Designing a minibinder against a Dyella G39P domain protein

The target is the replicative helicase inhibitor G39P N-terminal domain-containing protein from Dyella.

Target sequence: MPATRLEIELLLNNLDNAMPRLLNDNQGIEFWVEFLQRADAIKEQVTLDHYEWVSTRIDEIPMKYGMVPPSCWMSV

Starting binder: FEELREIYQEMKRIVRAELIFLRDLYRFVSSEESSFLSEEEKKSIKSILERIMKSLILIVREIEEMEIELARLAKEAQ

Here is the predicted structure of the unmutated complex.
Amino acid sequence: MPATRLEIELLLNNLDNAMPRLLNDNQGIEFWVEFLQRADAIKEQVTLDHYEWVSTRIDEIPMKYGMVPPSCWMSV
Amino acid sequence: FEELREIYQEMKRIVRAELIFLRDLYRFVSSEESSFLSEEEKKSIKSILERIMKSLILIVREIEEMEIELARLAKEAQ
Repeated sequence: MPATRLEIELLLNNLDNAMPRLLNDNQGIEFWVEFLQRADAIKEQVTLDHYEWVSTRIDEIPMKYGMVPPSCWMSV
Repeated sequence: FEELREIYQEMKRIVRAELIFLRDLYRFVSSEESSFLSEEEKKSIKSILERIMKSLILIVREIEEMEIELARLAKEAQ
């Protein structure tokens, strides 16, 4: 059952709040494995009409903590 | 649109399962349970695993870009 916009915002906030623990517990490539798993769990709850803005919001979260998201890895 | 999206989601789940397997292998090589490997062997194996995991993460990202394009097409078709 797809999440409402309010539920999506709560899921995004929960992911953001988990970031210090994720970064502390997982180093390097292991962080991205964990982050992507959690990110996809959110994205699977999102209808297509919300998919693009939710994906953008999720990509911005690691950038707040100085991490380069995978979407930028192919720019070279 | 929904059928194709389900295919993309299943593709991502398959790749993430491989990522989880490789992460667990990476952790095993880093642990005391792999003491039969020399430090040089551990470093070499971990380097290979990291390269493979990075490639798989990029594949997940490519699939996500296809989902974004699908979302855009669905909007245009309304």

Every structure and binding effect described here is a computer prediction, not a measurement.

Trial 1. Q: Binder Gln9, on the first helix, only grazes target Glu44. What does arginine in its place do?

A: Affinity is expected to stay about the same, so the starting design remains the current lead. Arg9 rests against Glu44 and hydrogen bonds to its backbone, but binder Lys12 stops packing against target Asp40, which may cancel the gain.

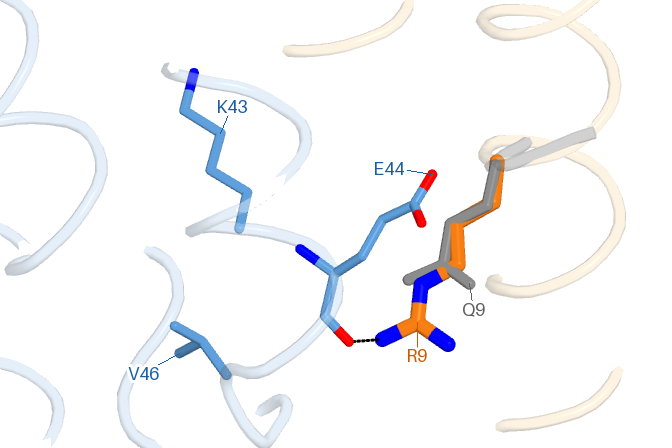
Arginine (orange) in place of binder Gln9 (gray), with target Lys43, Glu44 and Val46 in blue. Only one of the repeated predictions is pictured each time, with dashes for its possible hydrogen bonds; the text follows the consensus of the predictions, so the two can differ.

Trial 2. Q: Binder Arg27 hydrogen bonds to target Asn26 and forms a salt bridge with Glu30, while binder Ala71, on the second helix, touches target Leu48. What follows from lysine in place of Arg27 and tyrosine in place of Ala71?

A: The pair is expected to reduce affinity sharply and is dropped. Tyr71 reaches target Leu48 and Asp49, but Lys27 keeps neither of arginine's polar links, and binder Glu67 and Arg72 lose packing. Either mutation could be responsible.

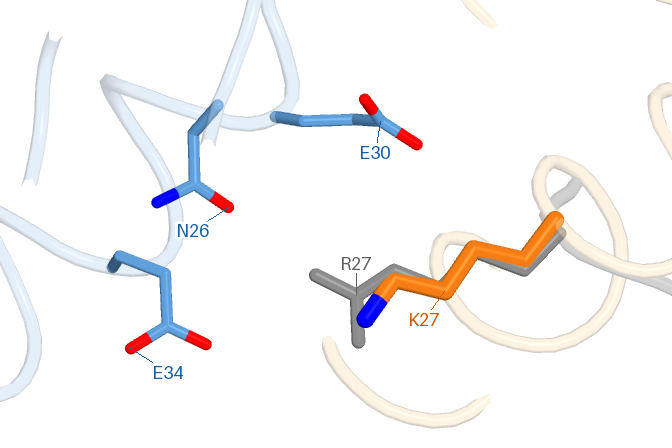
Lysine in place of binder Arg27, with target Asn26, Glu30 and Glu34.

Trial 3. Q: Binder Arg16 forms salt bridges with target Asp40 and Glu44. Binder Glu64 pairs with target Lys43 and lies near Asp40. How does the design fare with leucine in place of Arg16 and aspartate in place of Glu64?

A: Together they are predicted to be helpful, and this becomes the current lead. Leu16 lies against target Leu36 and Asp40, and binder Ile20 now meets target Gln37. The shorter Asp64 keeps the Lys43 bridge without crowding Asp40's negative charge. Added nonpolar contact, eased repulsion or both may outweigh the lost bridges.

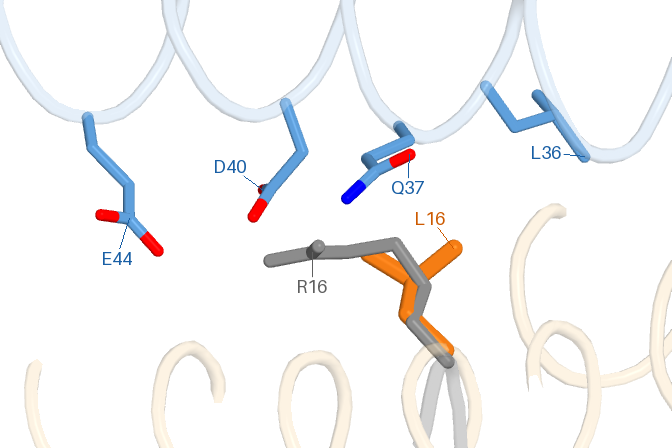
Leucine in place of binder Arg16, with target Leu36, Gln37, Asp40 and Glu44.

Trial 4. Q: Binder Arg27 links to target Asn26 and Glu30, and binder Ile57 sits among target Ile29, Leu36, Pro70 and Trp73. What about tyrosine in place of Arg27 and tryptophan in place of Ile57?

A: This is predicted to be very harmful and is not kept. Tyr27 finds no lasting contact, Trp57 trades target Ile29 for Trp32, and the binder shifts on the target. The bulky ring may not fit where isoleucine did, though losing Arg27 could matter as much.

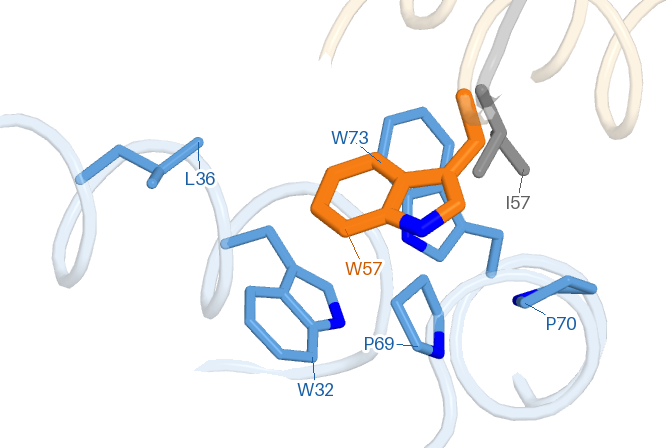
Tryptophan in place of binder Ile57, the old binder overlaid on the new pose, with target Trp32, Leu36, Pro70 and Trp73.

Trial 5. Q: Binder Val60 brushes target Leu36, and binder Ile68 lies against target Tyr51, Glu52 and Ser55. What happens with isoleucine in place of Val60 and methionine in place of Ile68?

A: The mutations are predicted to be harmless but bring no advantage, so the current lead stands. Ile60 has no stable partner, while Met68 retains Tyr51 and Glu52, perhaps enough to stand in for isoleucine.

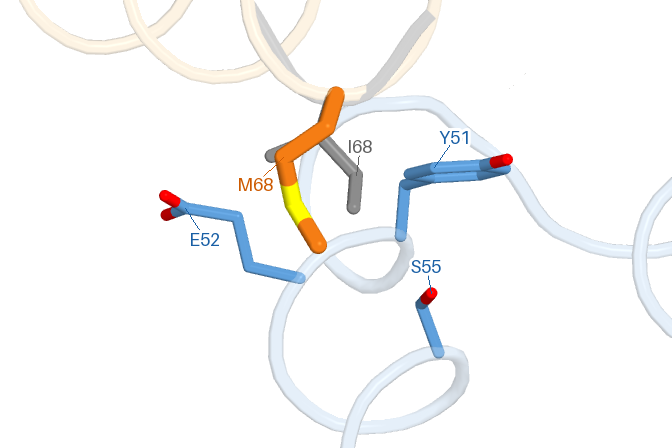
Methionine in place of binder Ile68, with target Tyr51, Glu52 and Ser55.

Trial 6. Q: Binder Glu50 skims target Ile29, and binder Lys54 leans on target Ile29 and Trp73. What comes of asparagine in place of Glu50 and aspartate in place of Lys54?

A: Predicted affinity hardly moves, and neither is kept. Asn50 settles against Ile29, while Asp54 gives up most of lysine's contact and binder Ile57 loses target Pro70. The changes may balance out.

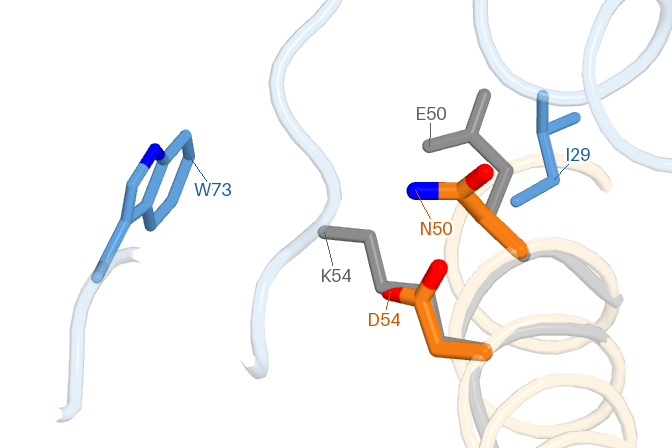
Aspartate in place of binder Lys54 and asparagine in place of Glu50, with target Ile29 and Trp73.

Trial 7. Q: Binder Arg61 forms a salt bridge with target Asp59. What does glutamate in place of Arg61 do?

A: The charge reversal is predicted to be harmless, and the current lead is unchanged. Glu61 puts a negative charge near Asp59 at no evident cost, suggesting that the bridge contributes little.

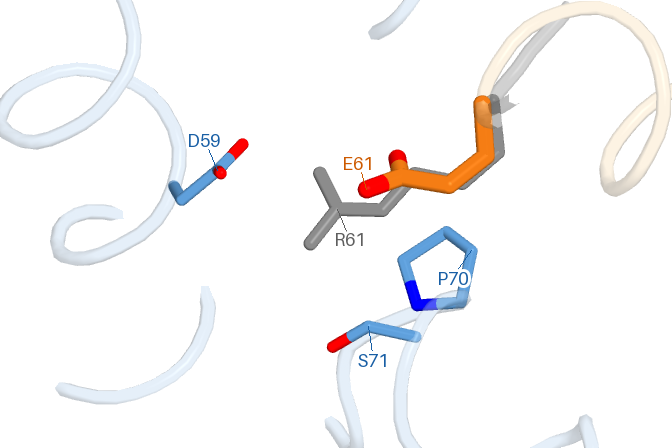
Glutamate in place of binder Arg61, with target Asp59, Pro70 and Ser71.

Trial 8. Q: Binder Gln9 just reaches target Glu44. How does asparagine in its place fare?

A: No real change in affinity is expected, and glutamine stays. The shorter Asn9 makes no consistent contact, and binder Lys12 loses its hydrogen bond to target Tyr51. Neither interaction appears essential.

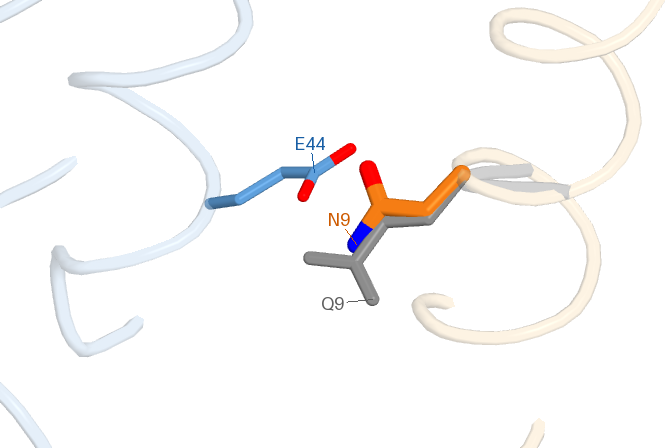
Asparagine in place of binder Gln9, with target Glu44.

Trial 9. Q: Binder Arg61 still pairs with target Asp59. What does alanine in place of Arg61 do?

A: It is expected to enhance affinity, and it joins Leu16 and Asp64 in the current lead. Ala61 tucks against target Pro70, and binder Leu58 gains contact with target Trp73, although binder Lys54 leaves target Ile29. Since arginine and glutamate fare alike, a small nonpolar side chain probably suits this spot better than a long one of either charge.

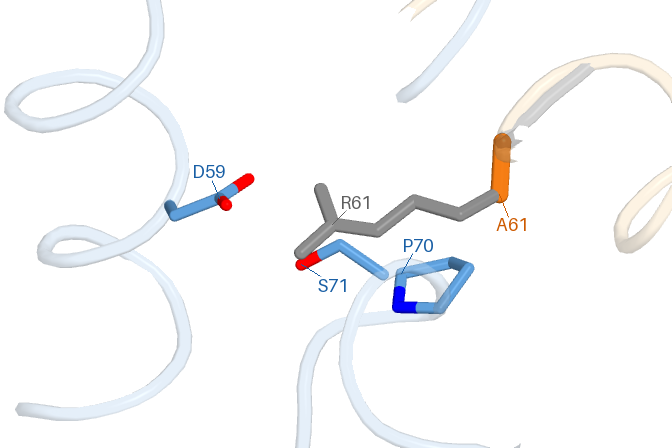
Alanine in place of binder Arg61, with target Asp59, Pro70 and Ser71.

Trial 10. Q: Binder Arg5 hydrogen bonds to the backbone of target Lys43 and Val46 and rests on Leu48. What is the effect of phenylalanine in place of Arg5?

A: The mutation is predicted to be harmful and is discarded. Phe5 contacts target Leu48 and Tyr51 but cannot donate those hydrogen bonds, the likely cause. Binder Asp64 also loses a hydrogen bond to Tyr51, and binder Lys12 now sits near the like charge of target Lys43.

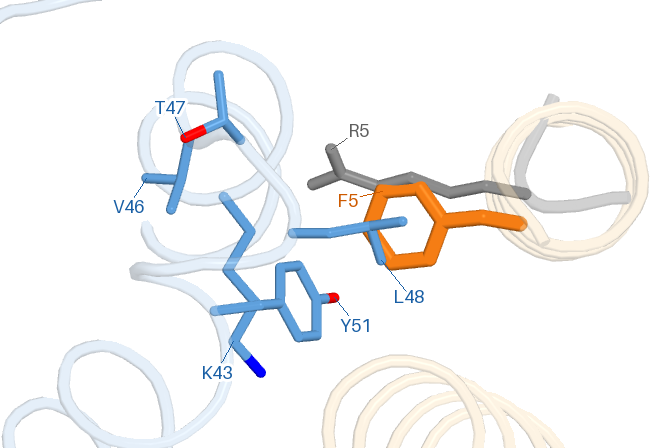
Phenylalanine in place of binder Arg5, with target Lys43, Val46, Leu48 and Tyr51.

Trial 11. Q: Binder Arg5 meets the target backbone at Lys43 and Val46, where a helix gives way to a loop. What about glutamate in its place?

A: Glutamate is expected to reduce affinity, so arginine stays. Glu5 still touches target Leu48, but a carboxylate has no hydrogen to offer backbone carbonyls, which probably explains the loss.

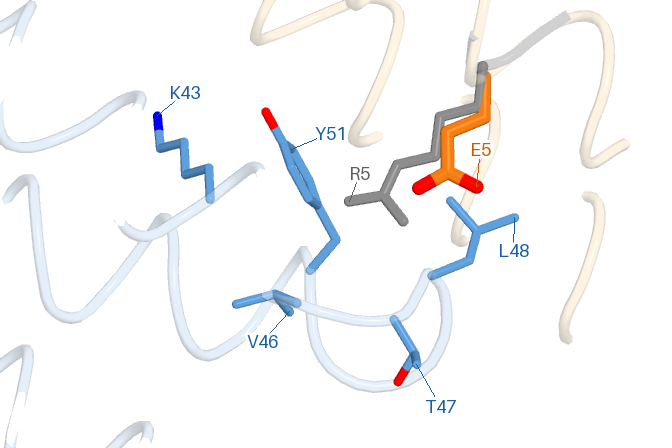
Glutamate in place of binder Arg5, with target Lys43, Val46, Leu48 and Tyr51.

Trial 12. Q: Binder Gln9 and Ala74 lightly touch target Glu44 and Leu48, respectively. What follows from arginine in place of Gln9 and tyrosine in place of Ala74?

A: The pair is predicted to be harmless, without improving on the current lead, and is left out. Arg9 forms a salt bridge with target Asp40 and lies along Glu44, while Tyr74 covers target Leu48 and Asp49. The contacts do not explain why nothing is gained.

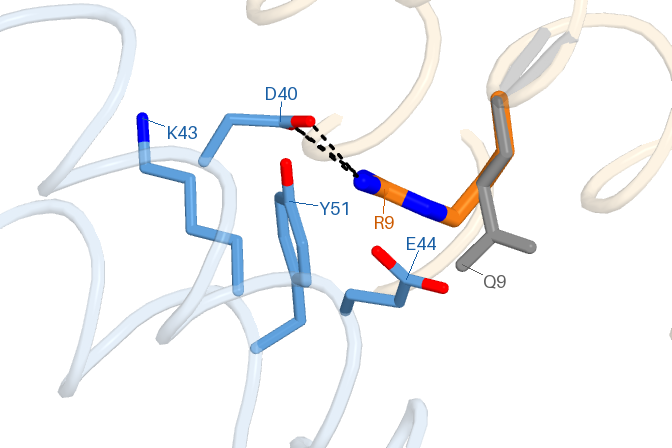
Arginine in place of binder Gln9, with target Asp40, Lys43, Glu44 and Tyr51.

Trial 13. Q: Binder Gln9 grazes target Glu44, and binder Glu62 has no regular target partner. What happens with arginine in place of each?

A: Expected affinity is about level, and the current lead holds. Arg9 rests on Glu44 and bonds to its backbone, while Arg62 only brushes target Met74. Such polar contacts may do little more than replace interactions with water.

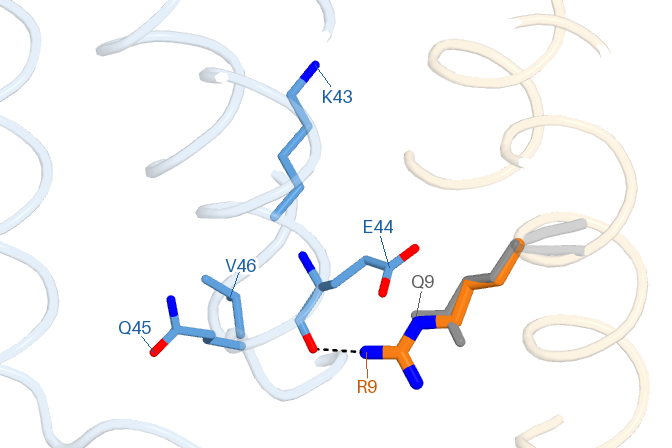
Arginine in place of binder Gln9, with target Lys43, Glu44, Gln45 and Val46.

Trial 14. Q: Binder Glu67 lies against target Tyr51 and hydrogen bonds to it. How does isoleucine in place of Glu67 fare?

A: It is predicted to be harmless, but is not adopted. Ile67 keeps the packing without the bond. Binder Ile68 and Arg72 lose some contact, possibly offset by new hydrogen bonds from binder Gln9 to target Asp40 and Glu44.

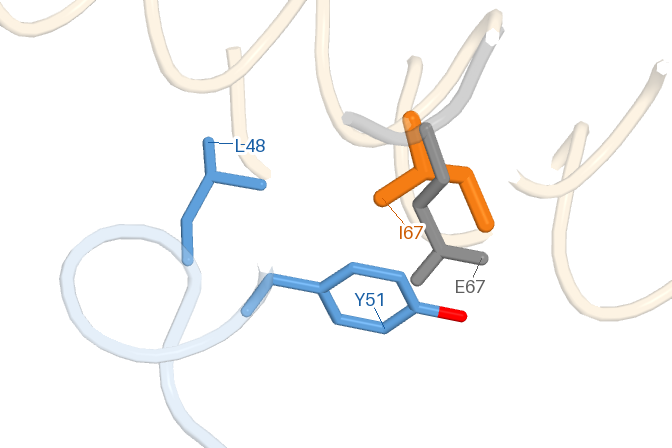
Isoleucine in place of binder Glu67, with target Leu48 and Tyr51.

Trial 15. Q: Binder Glu2 makes glancing contact with target Leu48. What does glutamine in place of Glu2 do?

A: Predicted binding is essentially unchanged, and glutamate remains. Gln2 does not engage the target steadily, so this position probably contributes little.

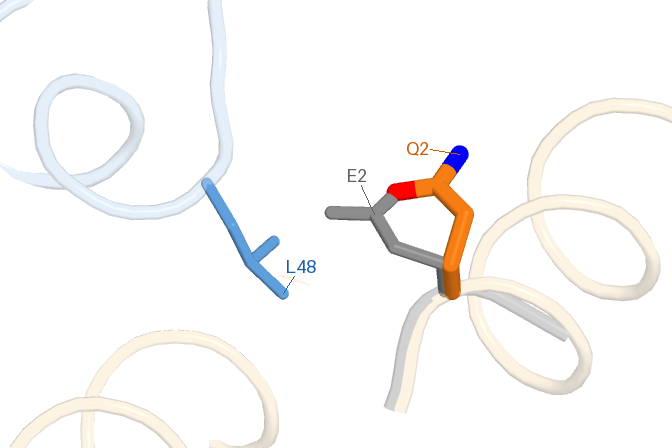
Glutamine in place of binder Glu2, with target Leu48.

Trial 16. Q: Binder Glu67 has both packing and a hydrogen bond with target Tyr51. What comes of methionine in its place?

A: Methionine is expected to leave affinity much as it is, and is not carried forward. Met67 touches Tyr51, binder Ile68 and Arg72 lose some packing, and binder Gln9 again bonds to target Asp40 and Glu44. As with isoleucine, glutamate's hydrogen bond seems dispensable.

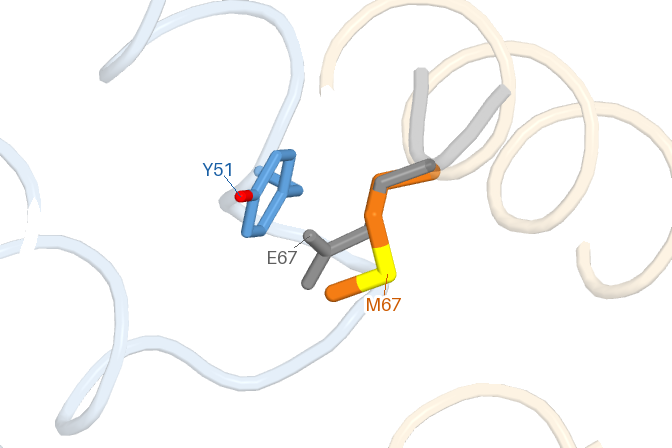
Methionine in place of binder Glu67, with target Tyr51.

Trial 17. Q: Binder Arg5 touches target Leu48 and bonds to the backbone of Lys43 and Val46. What about leucine in place of Arg5?

A: Leucine is predicted to be harmful and is rejected. Leu5 meets target Leu48 and Tyr51, but the backbone bonds vanish, and binder Lys12, Asp64 and Ile68 lose interactions with Tyr51. Every replacement tried here forfeits those backbone bonds, suggesting that packing alone cannot substitute.

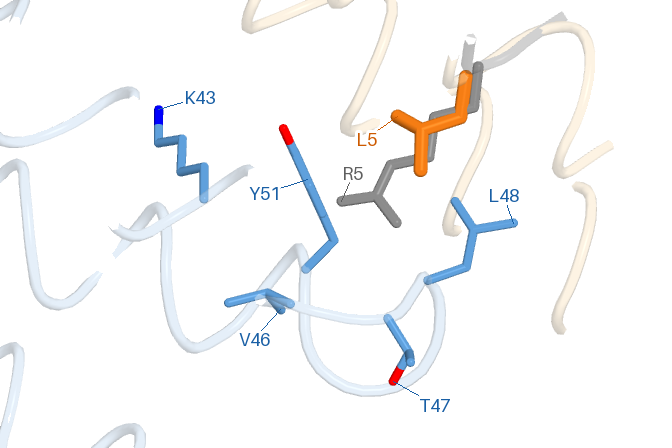
Leucine in place of binder Arg5, with target Lys43, Val46, Leu48 and Tyr51.

The best design overall has leucine in place of Arg16, alanine in place of Arg61 and aspartate in place of Glu64. It is predicted to bind far better than the starting design, and its interface is modelled with confidence.

Final binder: FEELREIYQEMKRIVLAELIFLRDLYRFVSSEESSFLSEEEKKSIKSILERIMKSLILIVAEIDEMEIELARLAKEAQ

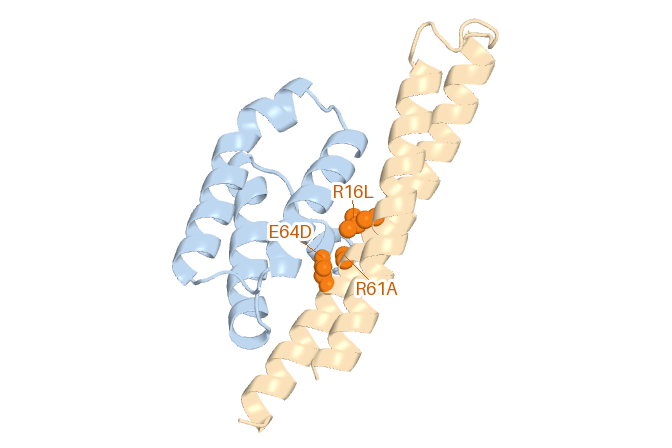
The final complex, with the target pale blue, the binder pale orange, and binder Leu16, Ala61 and Asp64 as orange spheres.

On the binder's first helix, the predictions favor arginine at position 5, donating hydrogen bonds to the target backbone, over phenylalanine, glutamate or leucine. Binder Lys12, Arg13, Arg23 and Arg27 complement the target's acidic Glu30, Glu34, Asp40 and Glu44. Of these, only Arg27 is varied, and it seems worth keeping, though both losses involve a second mutation. Leucine at 16, against target Leu36, is favored jointly with aspartate at 64, beside target Lys43.

On the second helix, the predictions favor alanine at 61 against target Pro70, with nonpolar binder Met53, Ile57 and Leu58 covering the patch around target Ile29 and Trp73. Binder positions 67 and 68 tolerate isoleucine or methionine beside target Tyr51. Large aromatics at 57 and 71 are best avoided, although neither is tested alone, and extra contacts from positions 9 and 74 bring no predicted gain.